Fitting a minibinder to a bacterial KH domain

How does a small protein cover a helical surface where oily side chains lie among charged and polar ones? It must shield the former from water without leaving the latter buried and unpaired. The target here is a KH domain-containing protein from Bacteria candidate phyla.

Target sequence: MNKLLDLAKFLISNIVTNKDGLEITIATPQENVAIVNVKADSADIPIIIGKKGIVIRALRSILRIRAPLDNKFIDISIDDGLQHN

Starting binder, 94 residues: SDLAEAKFEEEAKGLSASGIMVAYYDKDGNARETVDFKKNDPAFVEKLYEKVLDIEEDDEDAELVDVDLLELEDGRTALRISDSEGNALFVVAN

Predicted starting complex, target first:
Amino acid sequence: MNKLLDLAKFLISNIVTNKDGLEITIATPQENVAIVNVKADSADIPIIIGKKGIVIRALRSILRIRAPLDNKFIDISIDDGLQHN
Amino acid sequence: SDLAEAKFEEEAKGLSASGIMVAYYDKDGNARETVDFKKNDPAFVEKLYEKVLDIEEDDEDAELVDVDLLELEDGRTALRISDSEGNALFVVAN
């Protein structure tokens, strides 16, 4: 689990421009499921997603390299950190 | 392999102060592709994905067996993705 978090941090921290706004956590809602929760500055969200979602799909695929080793389903959830009031 | 890692560390010494390098080495330590990216350029992730897909497409039974974060001698953290054949994909960022 820590390796997945460190991998996600490595990849995403080298994409975003505001590293102070970046927070990454791992949720395990079920035994074989891991959700990588990414909170980032709103300006960095489009960069993490990429045009037509190409960047976030690439991120998900790379993170899933760990999934076969750990038998986990891996997904990424993005939160822009903005107050939506 | 150890040979590929050593060659990668030497190559990475030439990376600019604000760059990202992705390099692919075969099991014999031959550099097959080395590409530099600018700081914060998400294209390096797209390059990694491209290489992972090429590995899976060329040999459906090949397994990526290891994903490691390495500390280089100069203190930088590098990502290594290796397969069961000994080929390795490396990433470092300054």

All structures and outcomes are computed, with each effect judged by comparing predicted interfaces, and nothing is measured. Each mutant makes one swap in the running best, initially the starting binder.

Problem. Binder Val67, in strand 3, rests against target Leu7, Ile65 and Arg66. What does changing valine 67 to isoleucine do?

Solution. Predicted affinity rises, and this mutant becomes the running best. Ile67 keeps those neighbors and adds a backbone hydrogen bond with Arg66. Elsewhere, binder Asp68 forms a salt bridge with target Lys3 and binder Asn40 a backbone hydrogen bond with target Asn14, while binder Leu64 leaves target Ile65. The extra carbon probably seats the strand more snugly.

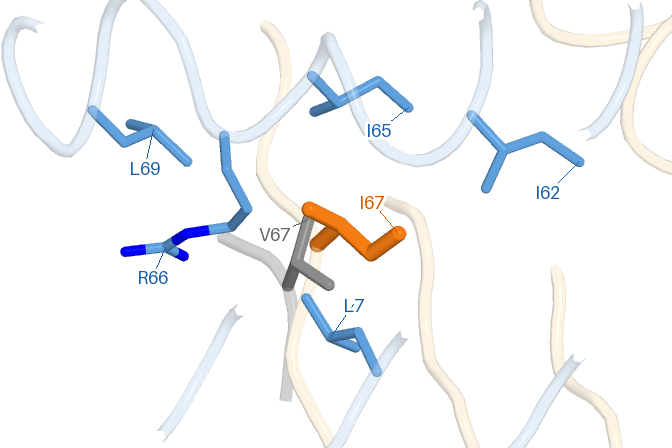
Valine 67 to isoleucine beside target Leu7, Ile65 and Arg66, with the old side chain gray, the new one orange and target residues blue. Only one of the repeated predictions is pictured each time, with dashes for its possible hydrogen bonds; the text goes by what most predictions agree on, which may be fewer bonds.

Problem. Binder Phe44, in helix 2, lies against target Leu11, Asn14 and Ile15. How does phenylalanine 44 to histidine fare?

Solution. It is far inferior by the score. His44 makes no lasting contact, the binder moves, and its Pro42 loses target Ile15 and Val55. A smaller, polar ring is probably a poor match for leucine and isoleucine.

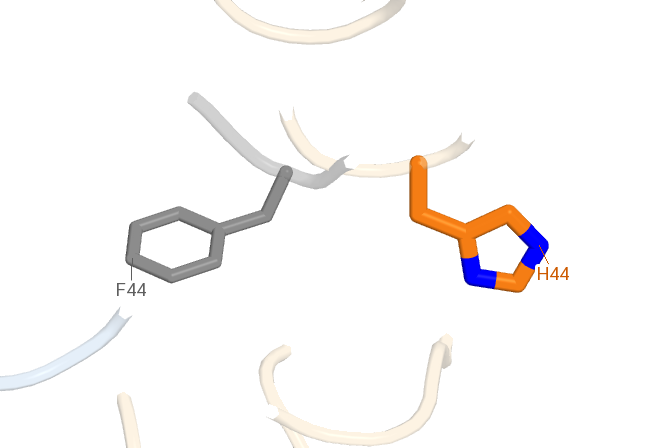
Phenylalanine 44 to histidine, with the old binder overlaid on the new pose and no target residue near enough to draw.

Problem. Binder Val91, in strand 5, touches target Phe10. What follows from valine 91 to tryptophan?

Solution. Predicted affinity falls sharply. Trp91 reaches both Phe10 and target Leu11, but binder Phe44 loses Leu11 and binder Pro42 loses target Ile15. The bulky ring seems to win its contact at the expense of helix 2.

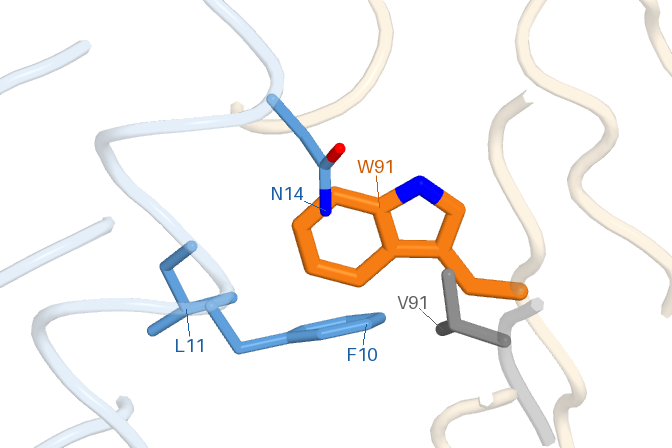
Valine 91 to tryptophan near target Phe10, Leu11 and Asn14.

Problem. Binder Phe44 spans target Leu11, Asn14 and Ile15. What happens with phenylalanine 44 to leucine?

Solution. This mutant is much inferior by the score. Leu44 only grazes Asn14, and new contacts from binder Ile20 and Leu64 do not compensate. Oiliness alone is apparently insufficient, and the reach of a broad ring may matter.

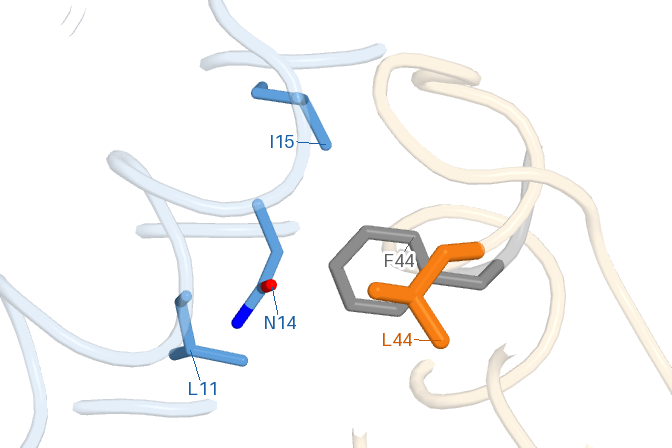
Phenylalanine 44 to leucine beside target Leu11, Asn14 and Ile15.

Problem. Binder Ala93, in strand 5, just brushes target Asn14. What is the effect of alanine 93 to tyrosine?

Solution. Predicted affinity falls steeply. Tyr93 settles against target Phe10 and Asn14, while binder Asn40 loses its contact with target Thr17. Crowding is possible, but the contacts do not explain so large a drop.

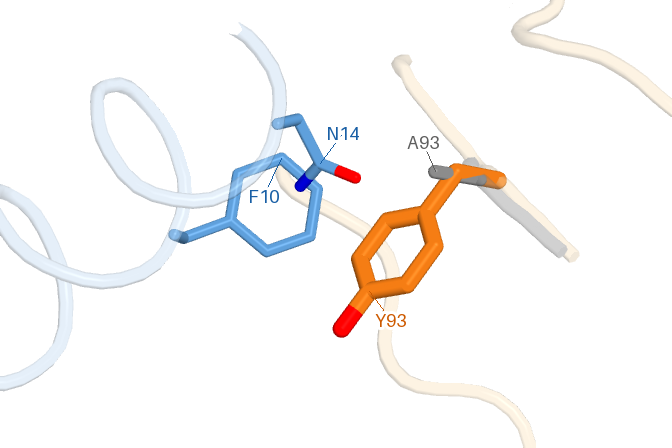
Alanine 93 to tyrosine near target Phe10 and Asn14.

Problem. Binder Leu69, in strand 3, meets target Asp6, Leu7 and Phe10. How does leucine 69 to valine compare?

Solution. The score is about level, so leucine stays. Val69 touches only Asp6, but binder Leu79 picks up target Leu7 while giving up Leu11, and binder Leu64 regains target Ile65. Nearby repacking may offset the shorter side chain.

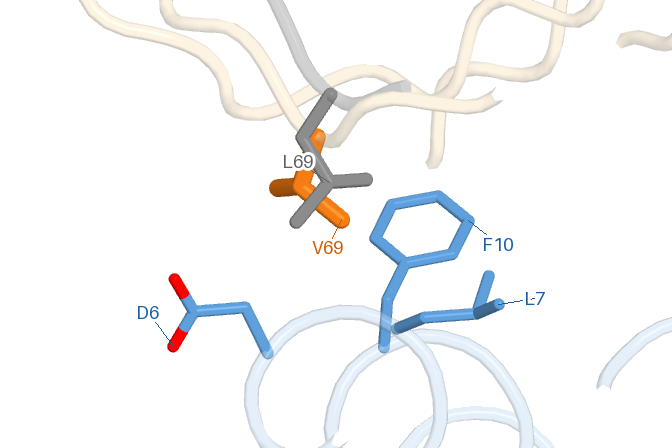
Leucine 69 to valine beside target Asp6, Leu7 and Phe10.

Problem. Binder Ile81, in strand 4, sits against target Ile65. What comes of isoleucine 81 to aspartate?

Solution. Predicted affinity falls a long way. Asp81 finds no stable partner, the binder repositions, and its Ile67 loses the hydrogen bond with target Arg66. A carboxylate is costly to strip of water, and an isoleucine probably offers it nothing in return.

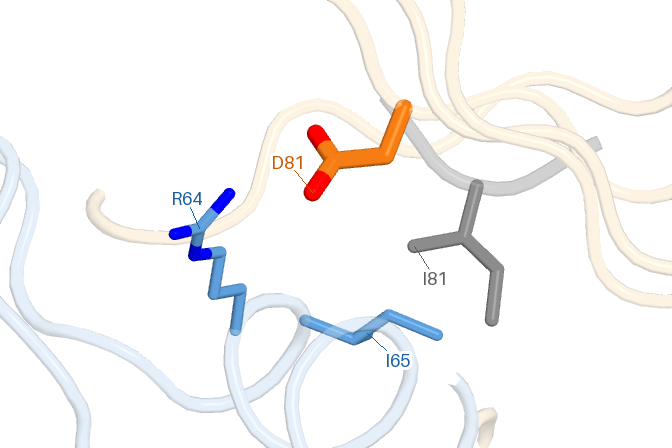
Isoleucine 81 to aspartate near target Arg64 and Ile65, with the old binder overlaid on the new pose.

Problem. Binder Leu69 covers target Leu7 and Phe10 and also touches Asp6. What does leucine 69 to arginine bring?

Solution. The mutant is far inferior by the score, with no reliably predicted binding arrangement. Although Asp6 could in principle pair with arginine, a long, charged group probably suits the adjoining oily surface less well than leucine or valine does.

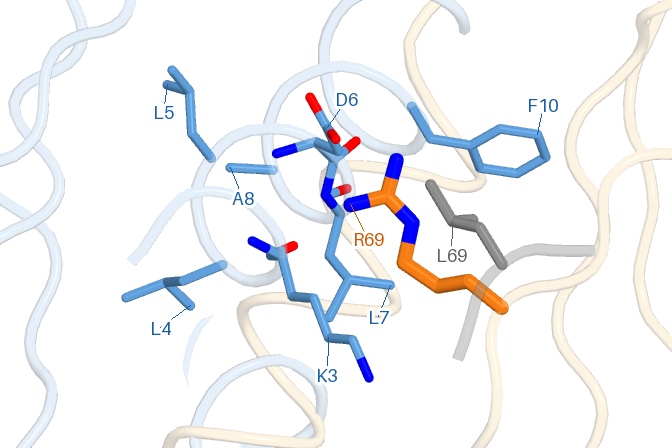
Leucine 69 to arginine, overlaid on the earlier pose near target Lys3, Asp6, Leu7 and Phe10.

Problem. Binder Ile67 contacts target Leu7, Ile65 and Arg66, with a backbone hydrogen bond to the last. Where does isoleucine 67 to leucine lead?

Solution. Predicted affinity is essentially unchanged, and isoleucine is retained. Leu67 preserves these interactions and also reaches target Ile62, though binder Asn40 lets go of target Asn14 and Thr17. Size and oiliness seem to count more here than the position of the branch.

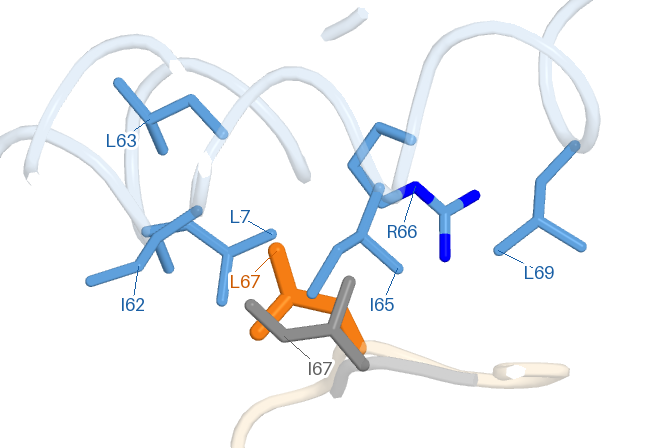
Isoleucine 67 to leucine among target Leu7, Ile62, Ile65 and Arg66.

Problem. Binder Val92, in strand 5, has only a glancing contact with target Phe10. What about valine 92 to isoleucine?

Solution. The two are comparable by the score, and valine remains. Ile92 likewise only skims Phe10, so the added carbon probably buries little more of the target.

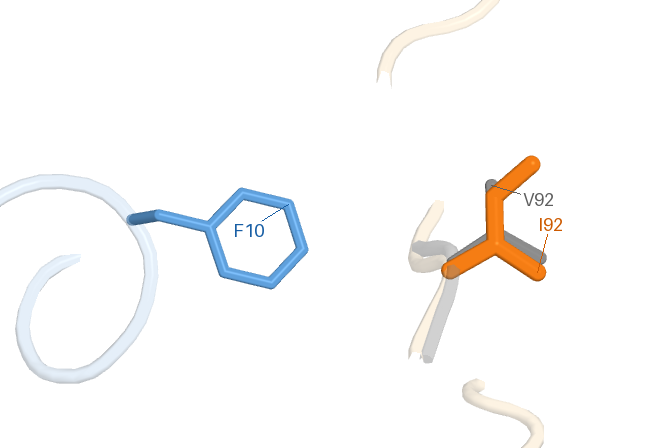
Valine 92 to isoleucine near target Phe10.

Problem. Binder Asn40, in a loop, touches target Thr17 and hydrogen-bonds with target Asn14, backbone to backbone. How does asparagine 40 to methionine perform?

Solution. Predicted affinity falls heavily. The binder shifts, and Met40 rests on Asn14 without the hydrogen bond or the Thr17 contact. Since that bond uses the backbone, the side chain's role may be indirect, helping to shape the loop before helix 2.

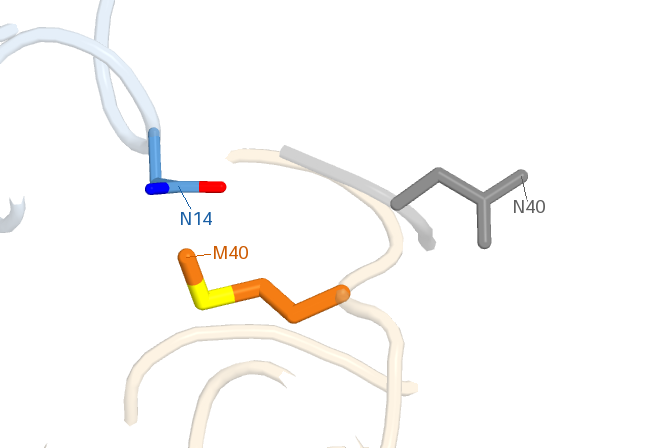
Asparagine 40 to methionine near target Asn14, with the old binder overlaid on the new pose.

Problem. Binder Glu46, in helix 2, leans on target Ile54. What results from glutamate 46 to lysine?

Solution. It is greatly inferior by the score, and the binder cannot be placed with confidence. The Ile54 contact alone does not explain this. Repulsion from the target's lysines and arginines is one possibility, since the swap reverses a negative charge.

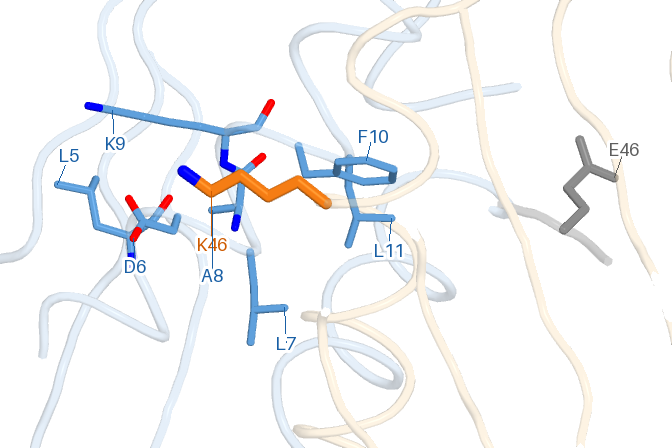
Glutamate 46 to lysine, overlaid on the earlier pose near target Asp6, Lys9 and Phe10.

Problem. Binder Asn40 adjoins target Asn14 and Thr17. What is the outcome of asparagine 40 to tyrosine?

Solution. Predicted affinity falls by a wide margin. Tyr40 holds no consistent contact, the binder is displaced, and its Phe44 and Leu79 both lose target Leu11. The large ring may disturb the loop, with effects that spread across the interface.

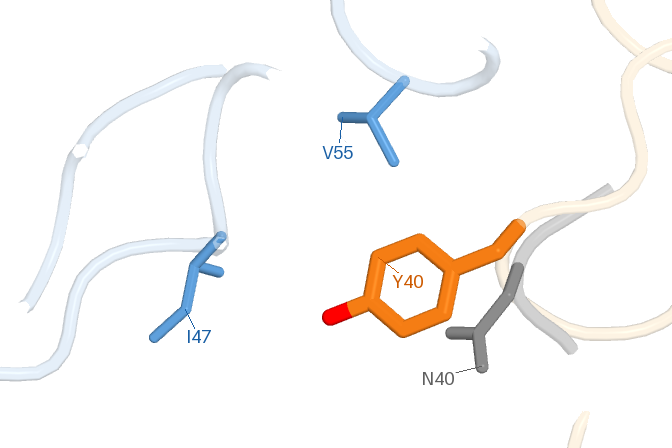
Asparagine 40 to tyrosine near target Ile47 and Val55, with the old binder overlaid on the new pose.

Problem. With binder Asn40 still beside target Asn14 and Thr17, how does asparagine 40 to valine turn out?

Solution. This mutant is far inferior by the score and has no dependable docked position. Valine is small, so bulk cannot account for all three swaps here. Asparagine's polarity, or its aptitude for turns, is a likelier common factor.

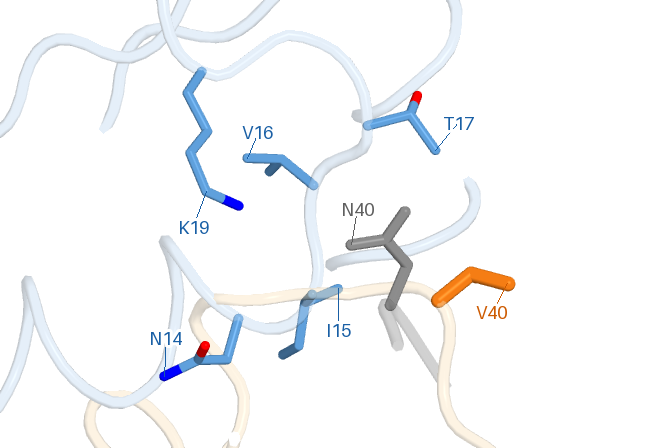
Asparagine 40 to valine, overlaid on the earlier pose near target Asn14, Ile15 and Thr17.

Problem. Binder Val52, in helix 2, lightly touches target Ile62 and Ile65. What does valine 52 to proline do?

Solution. Predicted affinity falls drastically, and no trustworthy complex emerges. Proline lacks the backbone amide hydrogen that a helix needs, so it probably distorts an element carrying much of the interface.

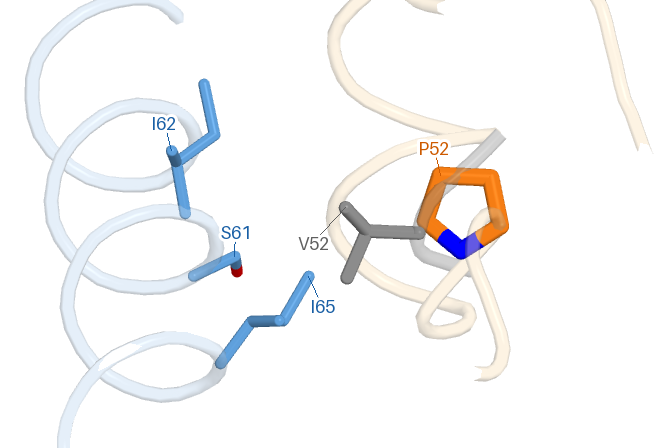
Valine 52 to proline near target Ser61, Ile62 and Ile65.

Problem. Binder Ala62, in a loop, makes faint contact with target Pro68. How does alanine 62 to valine compare?

Solution. It is superior by the score and becomes the running best. Val62 itself has no persistent target contact. However, binder Leu64, Asp68 and Leu79 gain packing against target Ile65, Lys3 and Leu7, respectively, while binder Asn40 releases target Asn14 and Thr17. The benefit may come indirectly through the loop's shape, but similar changes appear in neutral mutants, so the contacts leave the cause open.

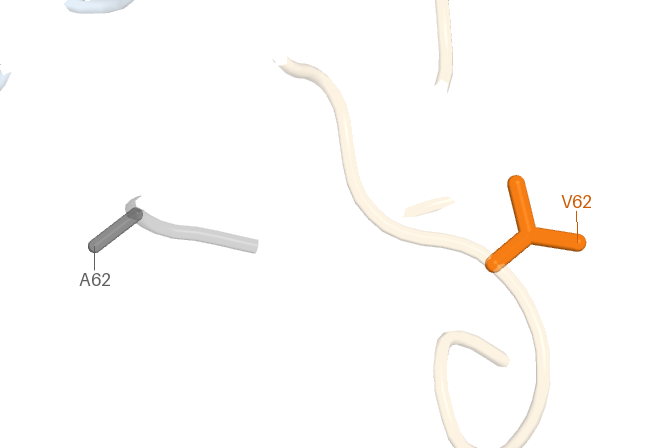
Alanine 62 to valine, with the old binder overlaid on the new pose and no target residue close enough to show.

Problem. In the running best, binder Ile67 touches target Leu7, Ile62, Ile65 and Arg66 and keeps its backbone hydrogen bond. What happens with isoleucine 67 to valine?

Solution. Predicted affinity falls, so isoleucine stays. Val67 loses Ile62 and the hydrogen bond with Arg66, and binder Asp68 stops packing against target Lys3. This mirrors the first mutant and suggests that the extra carbon helps with either residue at binder position 62.

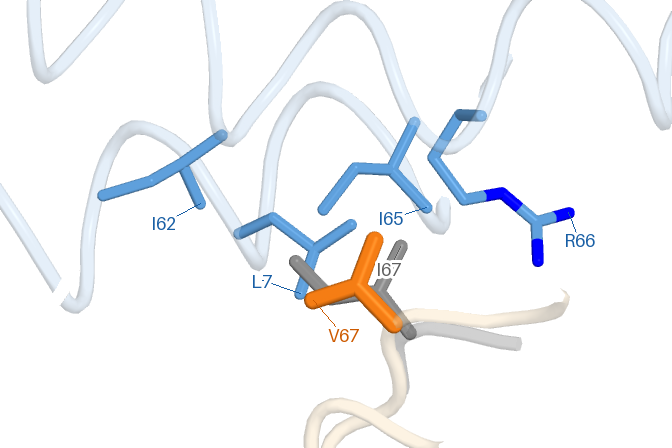
Isoleucine 67 to valine beside target Leu7, Ile62, Ile65 and Arg66.

Problem. Binder Phe44 still lies across target Leu11, Asn14 and Ile15. What is the effect of phenylalanine 44 to tyrosine?

Solution. Predicted affinity holds about steady, and phenylalanine is kept. Tyr44 stays against Asn14 and trades packing on Leu11 and Ile15 for a hydrogen bond to the Leu11 backbone. Unlike histidine or leucine, it retains the six-membered aromatic ring, which may be what this position needs.

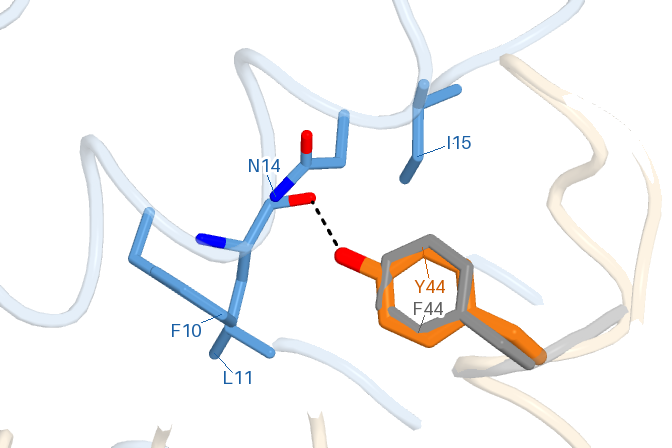
Phenylalanine 44 to tyrosine among target Phe10, Leu11, Asn14 and Ile15.

The best design overall carries two swaps, valine 67 to isoleucine and alanine 62 to valine. It is far superior to the starting binder by the score, and its interface is predicted with confidence.

Final binder: SDLAEAKFEEEAKGLSASGIMVAYYDKDGNARETVDFKKNDPAFVEKLYEKVLDIEEDDEDVELVDIDLLELEDGRTALRISDSEGNALFVVAN

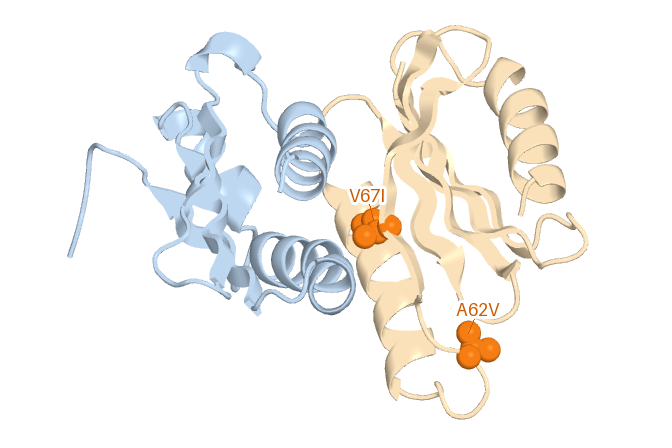
The whole final complex, with the target pale blue, the binder pale orange and the side chains that differ from the start as orange spheres.

The predictions favor broad nonpolar coverage from a helix and a sheet. On the helix side, binder Pro42, Phe44, Val45, Leu48 and Tyr49 together cover a surface that includes target Leu11, Ile15, Val55, Ala58 and Ile62, with phenylalanine or tyrosine preferred at position 44. On the sheet side, binder Ile67, Leu69, Thr77, Leu79, Ile81 and Val91 gather around target Leu7, Phe10 and Ile65. Position 67 favors isoleucine or leucine, position 69 accepts leucine or valine, and position 81 does better with isoleucine than aspartate. Binder Asp66 and Asp68 add salt bridges to target Arg66 and Lys3, though neither is tested by a swap.

Away from this core, the predictions favor valine at binder position 62, glutamate at 46 and asparagine at 40, even though Asn40's contacts do not persist in the final design. They weigh against aspartate at 81, arginine at 69, lysine at 46, proline at 52 within the helix, and large rings at 91 or 93.